# Substitutions in an antibody Fv directed at a small zinc finger protein

The target was a small CPxCG-related zinc finger protein from Desulfovibrionaceae: MADATTIILGGVECDYDPQTKTALVYCANCSERNEVEVWLSEDGLAEYAGFVCEKCGYFNTPEG

The starting binder was an antibody Fv: VH: QVQLQQSGAEVKKPGESLKISCEASGYDLTNLRIGWVRQMPGKGLEWMGIIKPALGAKRYSPPFQGQVTITADRSITTAYLEWSSLKASDTAMYYCARVVFDYDEPAMDPWGQGTLVTVSS VL: DIQMTQSPDSLAVSLGERATINCESSQTLLSSHQGLLFLAWYQQKPGQPPKLLISWGSKRASGVPDRFSGSGSGTSFTLTISSLQAEDVAVYYCQQTLQLPFTFGQGTRLEIK

Predicted structure:
């Protein structure tokens, strides 16, 4: 079974699922957890395009 | 200003390999992201995928996953699109473009000039 | 993935008249809390790469004439050319810029009637 791991996004450690390439990221406005698609370098550095929080509609970016 | 220069047109046969390039020049390329877009003859624009050359991080659109390989050389800030075995259906114009997302006016601008790939038996 | 559908597939409009191109997304492109609309428009003239016209649903890119305007709500978007010029003959594409893959509409071909 593939194990859950963690990655660093914007200086914050996030739960990461390598099968789906998604991370659990907390909304900066309402703290709801969101599943966010990420992409990784060979060195394990991560990036994502931002997301609209499913609960409050706030747009979140990797840089704040 | 970022500028994107693509490699020249290619005429190939089915089963051959190919690697085309998109070289970036200009200022502050550390955060540059390059997207690849396919346009088949007479058809619309298709998002293929994206790469950040400084990191090598990449993501494909599902139809292109496993069909083509996106790579980069961070030392010369160049993205590549590679086929291990071309098909006639790969005949298309291939564009690269700078991709901006987040608060910096998300869009694709500028675009490379395009690379025409023709695959015929 | 977010699907983008344009209408019409083609249209012909007389010089100096208004042209309207529609785009619909399969899910909202609006950040309701901040009022951000993740929609871009591109113009592609024959033999040229696409050119950015509009970002944020309504913001004209540098050098784009003010006869081009964009508007929209959540899932429905419009590109309007208020007074069509000969140089506006092109194919127009909408693109969602909210989440990967950043999908395009199928394109709308605009001609002079």

The site comprised target strand residues E37, W39–S41, L45–E47, V52 and G57–F59, with loop residues N29, Y48–G50, C56 and T61–G64. Binder residues are labelled heavy or light and numbered sequentially along each chain; unlabelled residues belong to the target.

All structures, and every gain, loss or tie reported here, were computed rather than measured. Each round was compared with the reference, the best design up to that point. The first reference was the starting Fv, which could not be placed reliably on the target.

## Round 1: heavy R59Q/F101L

This pair removed a positive charge from CDR-H2 and an aromatic ring from CDR-H3. Neither original residue had known contacts. The variant was predicted to bind the target about as well as the reference, and was not kept. Its placement remained uncertain, so the tie said little about either position.

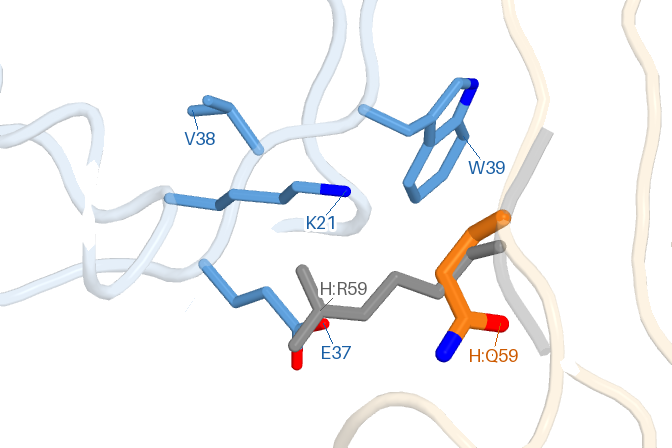
Heavy R59Q near target K21, E37, V38 and W39, with the old side chain gray, the new one orange and target residues blue. The close-ups each come from a single predicted structure, whose polar contacts are dashed; the text goes by what most predictions agree on, which may be fewer bonds.

## Round 2: heavy D104G

Heavy D104, an acidic CDR-H3 residue with no assignable partner, became glycine. When this substitution was introduced, predicted binding was essentially unchanged, and the reference stood. Removing the charge and loosening the backbone produced no dependable binding mode.

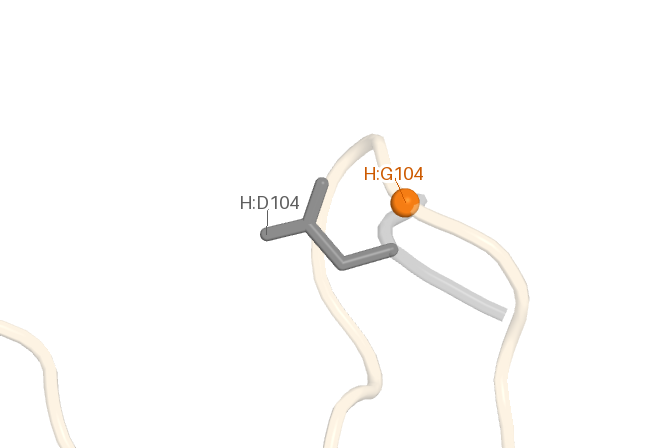
Heavy D104G, with no target residue close enough to be drawn.

## Round 3: heavy R33Y

Tyrosine replaced heavy R33 in CDR-H1, whose contacts were still undefined. The computed result was an impairment, and the variant was dropped. It too lacked a reliable placement, although losing a positive charge could plausibly matter against so acidic a target.

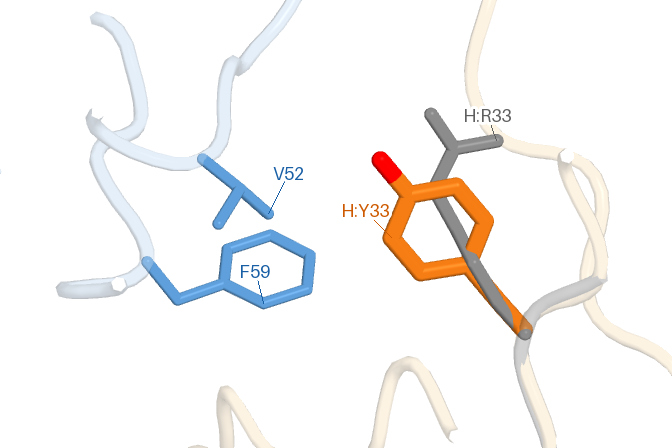
Heavy R33Y near target V52 and F59, with the old binder superimposed on the new pose.

## Round 4: heavy A57R/light L100V

Heavy A57 in CDR-H2 became large and cationic, while light L100 in CDR-L3 was shortened. Neither had established partners. With this pair, predicted affinity fell, and both were discarded. No trustworthy contacts emerged to explain the loss or assign it to one substitution.

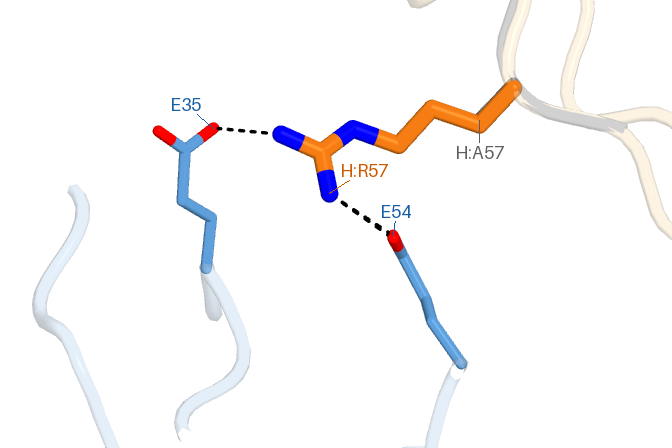
Heavy A57R near target E35 and E54, with the old binder superimposed on the new pose.

## Round 5: heavy D102W/Y103N

These substitutions put a large ring at one CDR-H3 position and removed the ring from the next; the original contacts were unknown. Modelled engagement of the target waned, so the reference was retained. The complex was still too uncertain to show why.

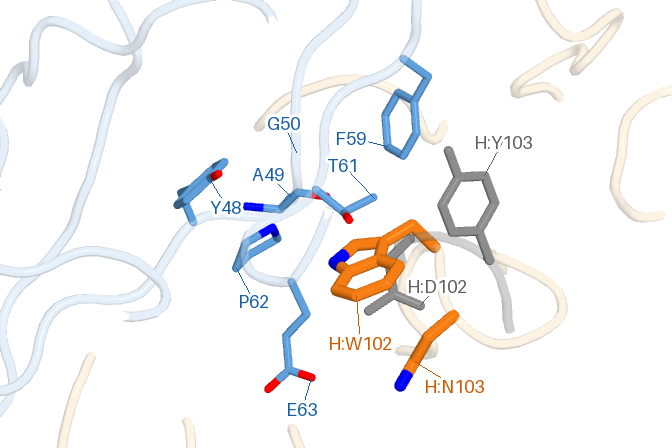
Heavy D102W/Y103N beside target Y48, A49, G50, F59 and T61–E63.

## Round 6: light F38L

Light F38 in CDR-L1, also without a defined partner, became a smaller aliphatic residue. The variant was predicted to gain greatly in affinity and became the reference.

The Fv now adopted a credible position, with light L38 against F59. Leucine probably fitted beside this target ring where the bulkier phenylalanine could not, allowing the surrounding loops to settle.

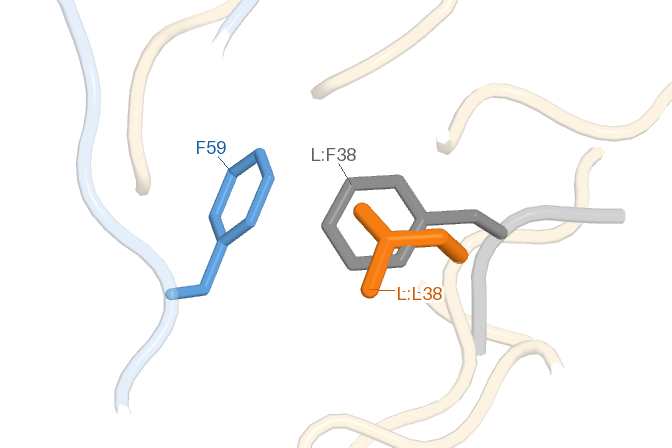
Light F38L beside target F59.

## Round 7: heavy R33S

In the new reference, heavy R33 formed salt bridges with E47 and E63. Serine was substituted for it. The variant was predicted to bind far worse and was rejected.

The complex lost its defined arrangement. A short, neutral side chain could replace neither the reach nor the charge of arginine, which suggested that bridging the two glutamates anchored the heavy chain.

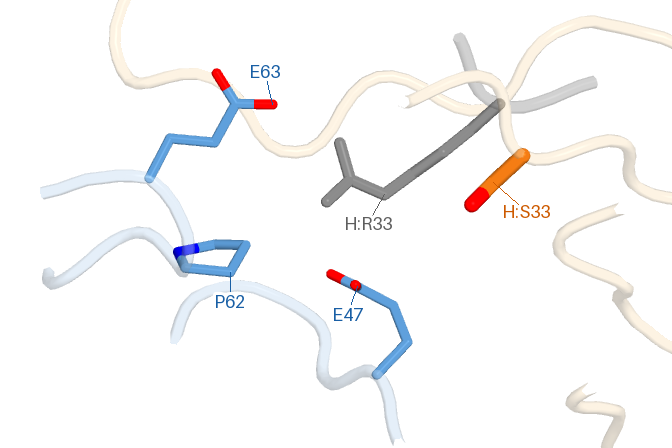
Heavy R33S with target E47, P62 and E63.

## Round 8: heavy A57V

Heavy A57 lay against S41, and valine added two methyl groups there. Once it was introduced, predicted binding was severely weakened, and alanine was retained.

No reliable placement survived. The likeliest explanation was too little room for a branched side chain. The earlier loss with arginine was consistent with crowding, though a second substitution had accompanied it.

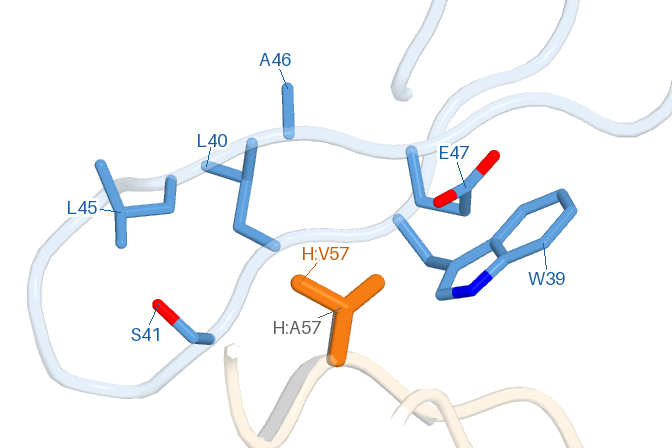
Heavy A57V superimposed on the earlier design's pose, near target W39–S41 and L45–E47.

## Round 9: light L38M

Light L38, resting on F59, was exchanged for the unbranched methionine. The calculation indicated poorer binding, and leucine stayed.

Methionine still touched F59, so the contact alone did not explain the difference. Since phenylalanine had also fared worse, the position seemed to favor the compact shape of leucine over hydrophobicity in general.

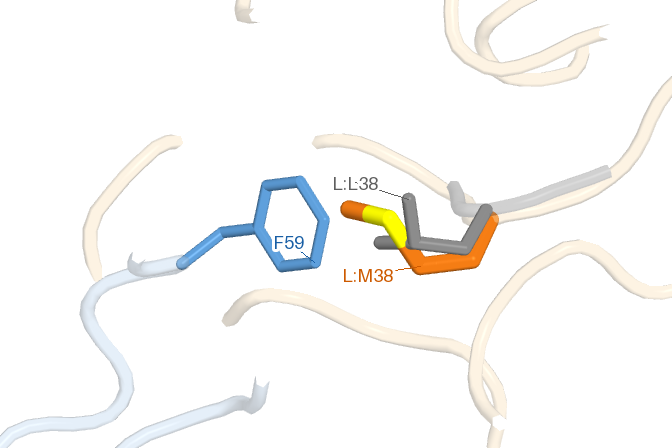
Light L38M beside target F59.

## Round 10: light H33V

Light H33 in CDR-L1 contacted N29, G57 and Y58, and its backbone hydrogen-bonded to that of G57. With valine in its place, predicted affinity fell, and the substitution was set aside.

Valine touched C56, G57 and Y58, but the N29 contact and the hydrogen bond disappeared, as did a salt bridge between heavy K52 and E63. Branching close to the backbone may have disturbed the loop's alignment with the target strand.

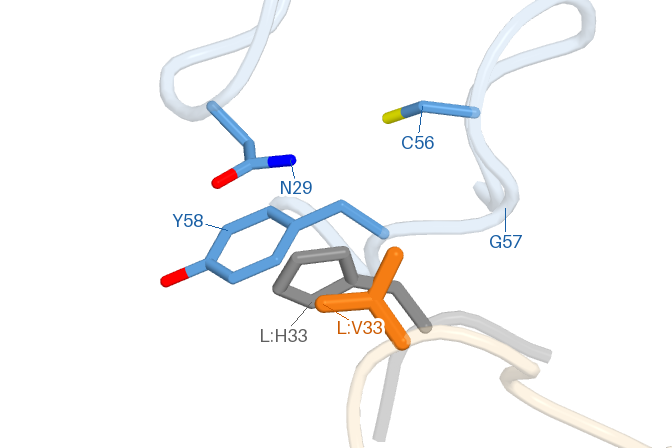
Light H33V among target N29, C56, G57 and Y58.

## Round 11: heavy L55Y

Heavy L55 in CDR-H2 packed against L45 and made a backbone hydrogen bond to S41. It was replaced by tyrosine. Modelled engagement intensified, and this variant became the reference.

Tyrosine lay against L45 and E47, while heavy K52 and heavy A57 also gained contact with E47. Broader packing along this strand apparently outweighed the lost hydrogen bond.

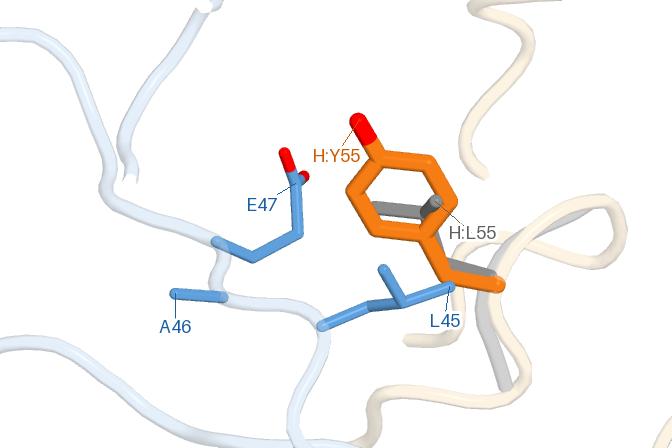
Heavy L55Y against target L45, A46 and E47.

## Round 12: heavy Y103F/light L98Y

Heavy Y103, which only grazed T61, lost its hydroxyl group, and light L98 in CDR-L3, which touched V52, became aromatic. The variant was expected to gain affinity, and both substitutions were carried forward.

Heavy F103 now met Y58 and F59, and light Y98 kept the V52 contact. A less polar ring may have suited the target's aromatic patch, or tyrosine may have covered V52 better; the two contributions could not be separated.

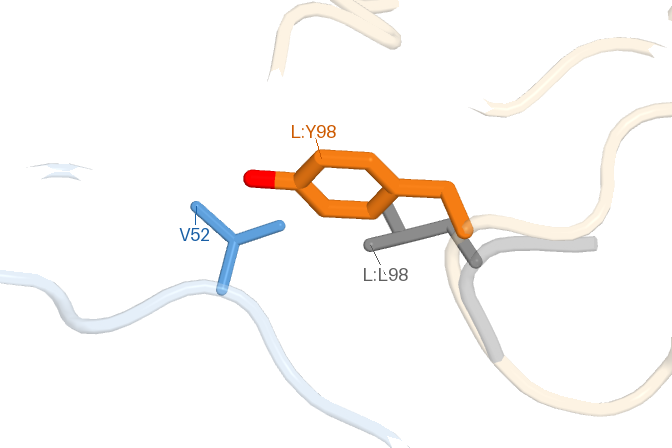
Light L98Y beside target V52.

## Round 13: heavy D104P

Heavy D104 made no persistent contact with the target and was changed to proline. The variant was predicted to bind about as well, leaving the reference in place.

Proline found no steady partner either. Heavy F101 gained contacts with W39 and Y48, and heavy D102 with T61, while the salt bridge from heavy K52 to E63 was lost. These shifts may have offset one another.

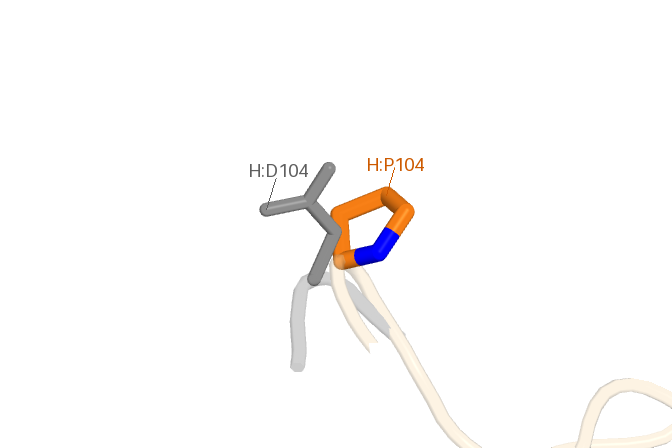
Heavy D104P, with no target residue within drawing range.

## Round 14: heavy R33Y

Tyrosine was tried again at heavy R33, which now packed against E47 and formed salt bridges with both E47 and E63. Its introduction sharply weakened predicted binding, and arginine was kept.

The Fv could no longer be placed reliably. Since small and large neutral replacements had both lost ground, positive charge appeared to be the essential property.

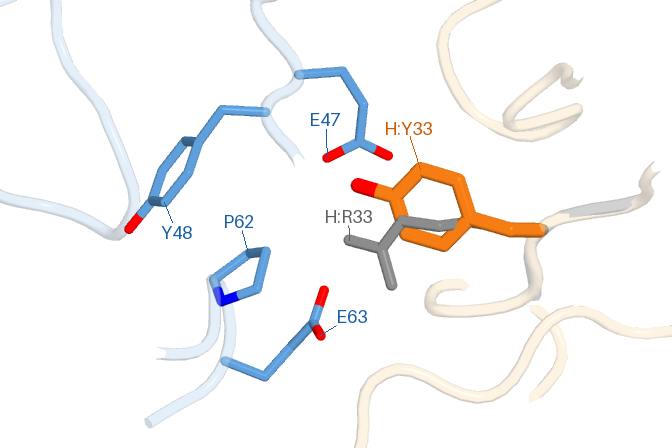
Heavy R33Y superimposed on the earlier design's pose, near target E47, Y48, P62 and E63.

## Round 15: heavy F103L

Heavy F103, in contact with Y58 and F59, became leucine. The computed result was a near tie, and the reference was unchanged.

Leucine retained only F59, and heavy R59 lost its packing against E37. A nonpolar contact with F59 seemed sufficient here, with no clear need for a ring.

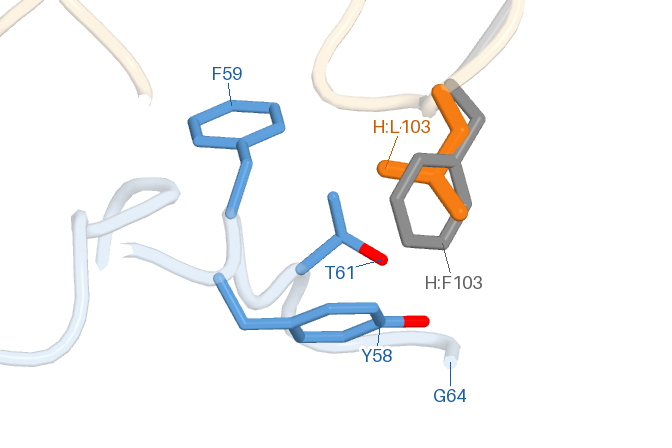
Heavy F103L near target Y58, F59, T61 and G64.

## Round 16: heavy F101T

Heavy F101 packed against A49 and P62 and was replaced by the small, polar threonine. With this substitution, predicted affinity fell steeply, and phenylalanine was retained.

Threonine merely brushed A49, F59, T61 and P62, and was probably too short to fill the space the ring had occupied. The earlier tie involving leucine offered little guidance, having come from an unsettled complex with a second substitution.

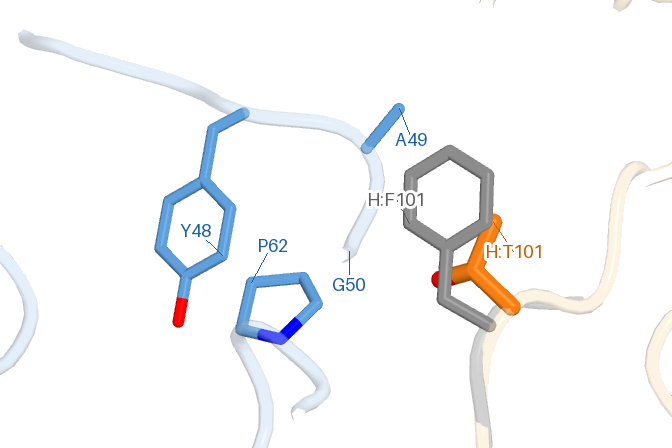
Heavy F101T near target Y48, A49, G50 and P62.

## The resulting design

The best design came from round 12 and carried heavy L55Y/Y103F and light F38L/L98Y. It was predicted to bind far better than the starting Fv, with moderate confidence in the modelled interface.

Its sequence was: VH: QVQLQQSGAEVKKPGESLKISCEASGYDLTNLRIGWVRQMPGKGLEWMGIIKPAYGAKRYSPPFQGQVTITADRSITTAYLEWSSLKASDTAMYYCARVVFDFDEPAMDPWGQGTLVTVSS VL: DIQMTQSPDSLAVSLGERATINCESSQTLLSSHQGLLLLAWYQQKPGQPPKLLISWGSKRASGVPDRFSGSGSGTSFTLTISSLQAEDVAVYYCQQTYQLPFTFGQGTRLEIK

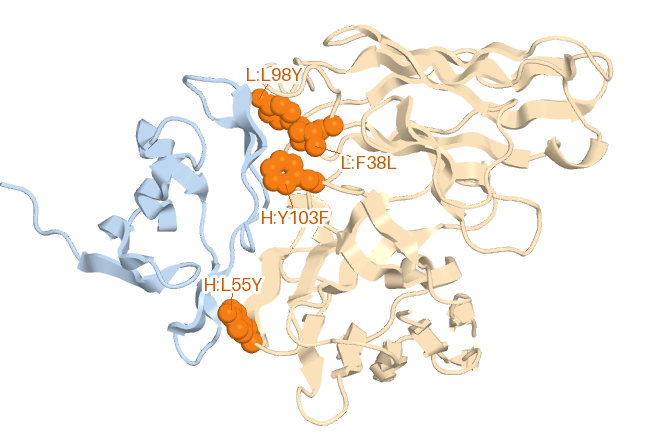
The final complex, with the target pale blue, the binder pale orange and side chains that differ from the start as orange spheres.

## What the target favored

The predictions favored nonpolar packing around F59, with leucine at light 38 and phenylalanine or leucine at heavy 103. Light W56 also lay against this ring. Beside it, light H33 was preferred to valine and, with light S31, S32 and Q34, hydrogen-bonded to the target backbone at G57 and F59.

The acidic side of the site favored arginine at heavy 33, bridging E47 and E63. Heavy K52 and R59 added salt bridges to E63 and E37, although their individual value was not established. Large rings suited heavy 101, against A49 and P62, and heavy 55, against L45. Tyrosine at light 98 covered V52 but was never tested alone.

The predictions argued against a neutral residue at heavy 33, added bulk at heavy 57, a small polar residue at heavy 101, and phenylalanine or methionine at light 38. Heavy 104, which had no steady partner, tolerated change without offering a gain.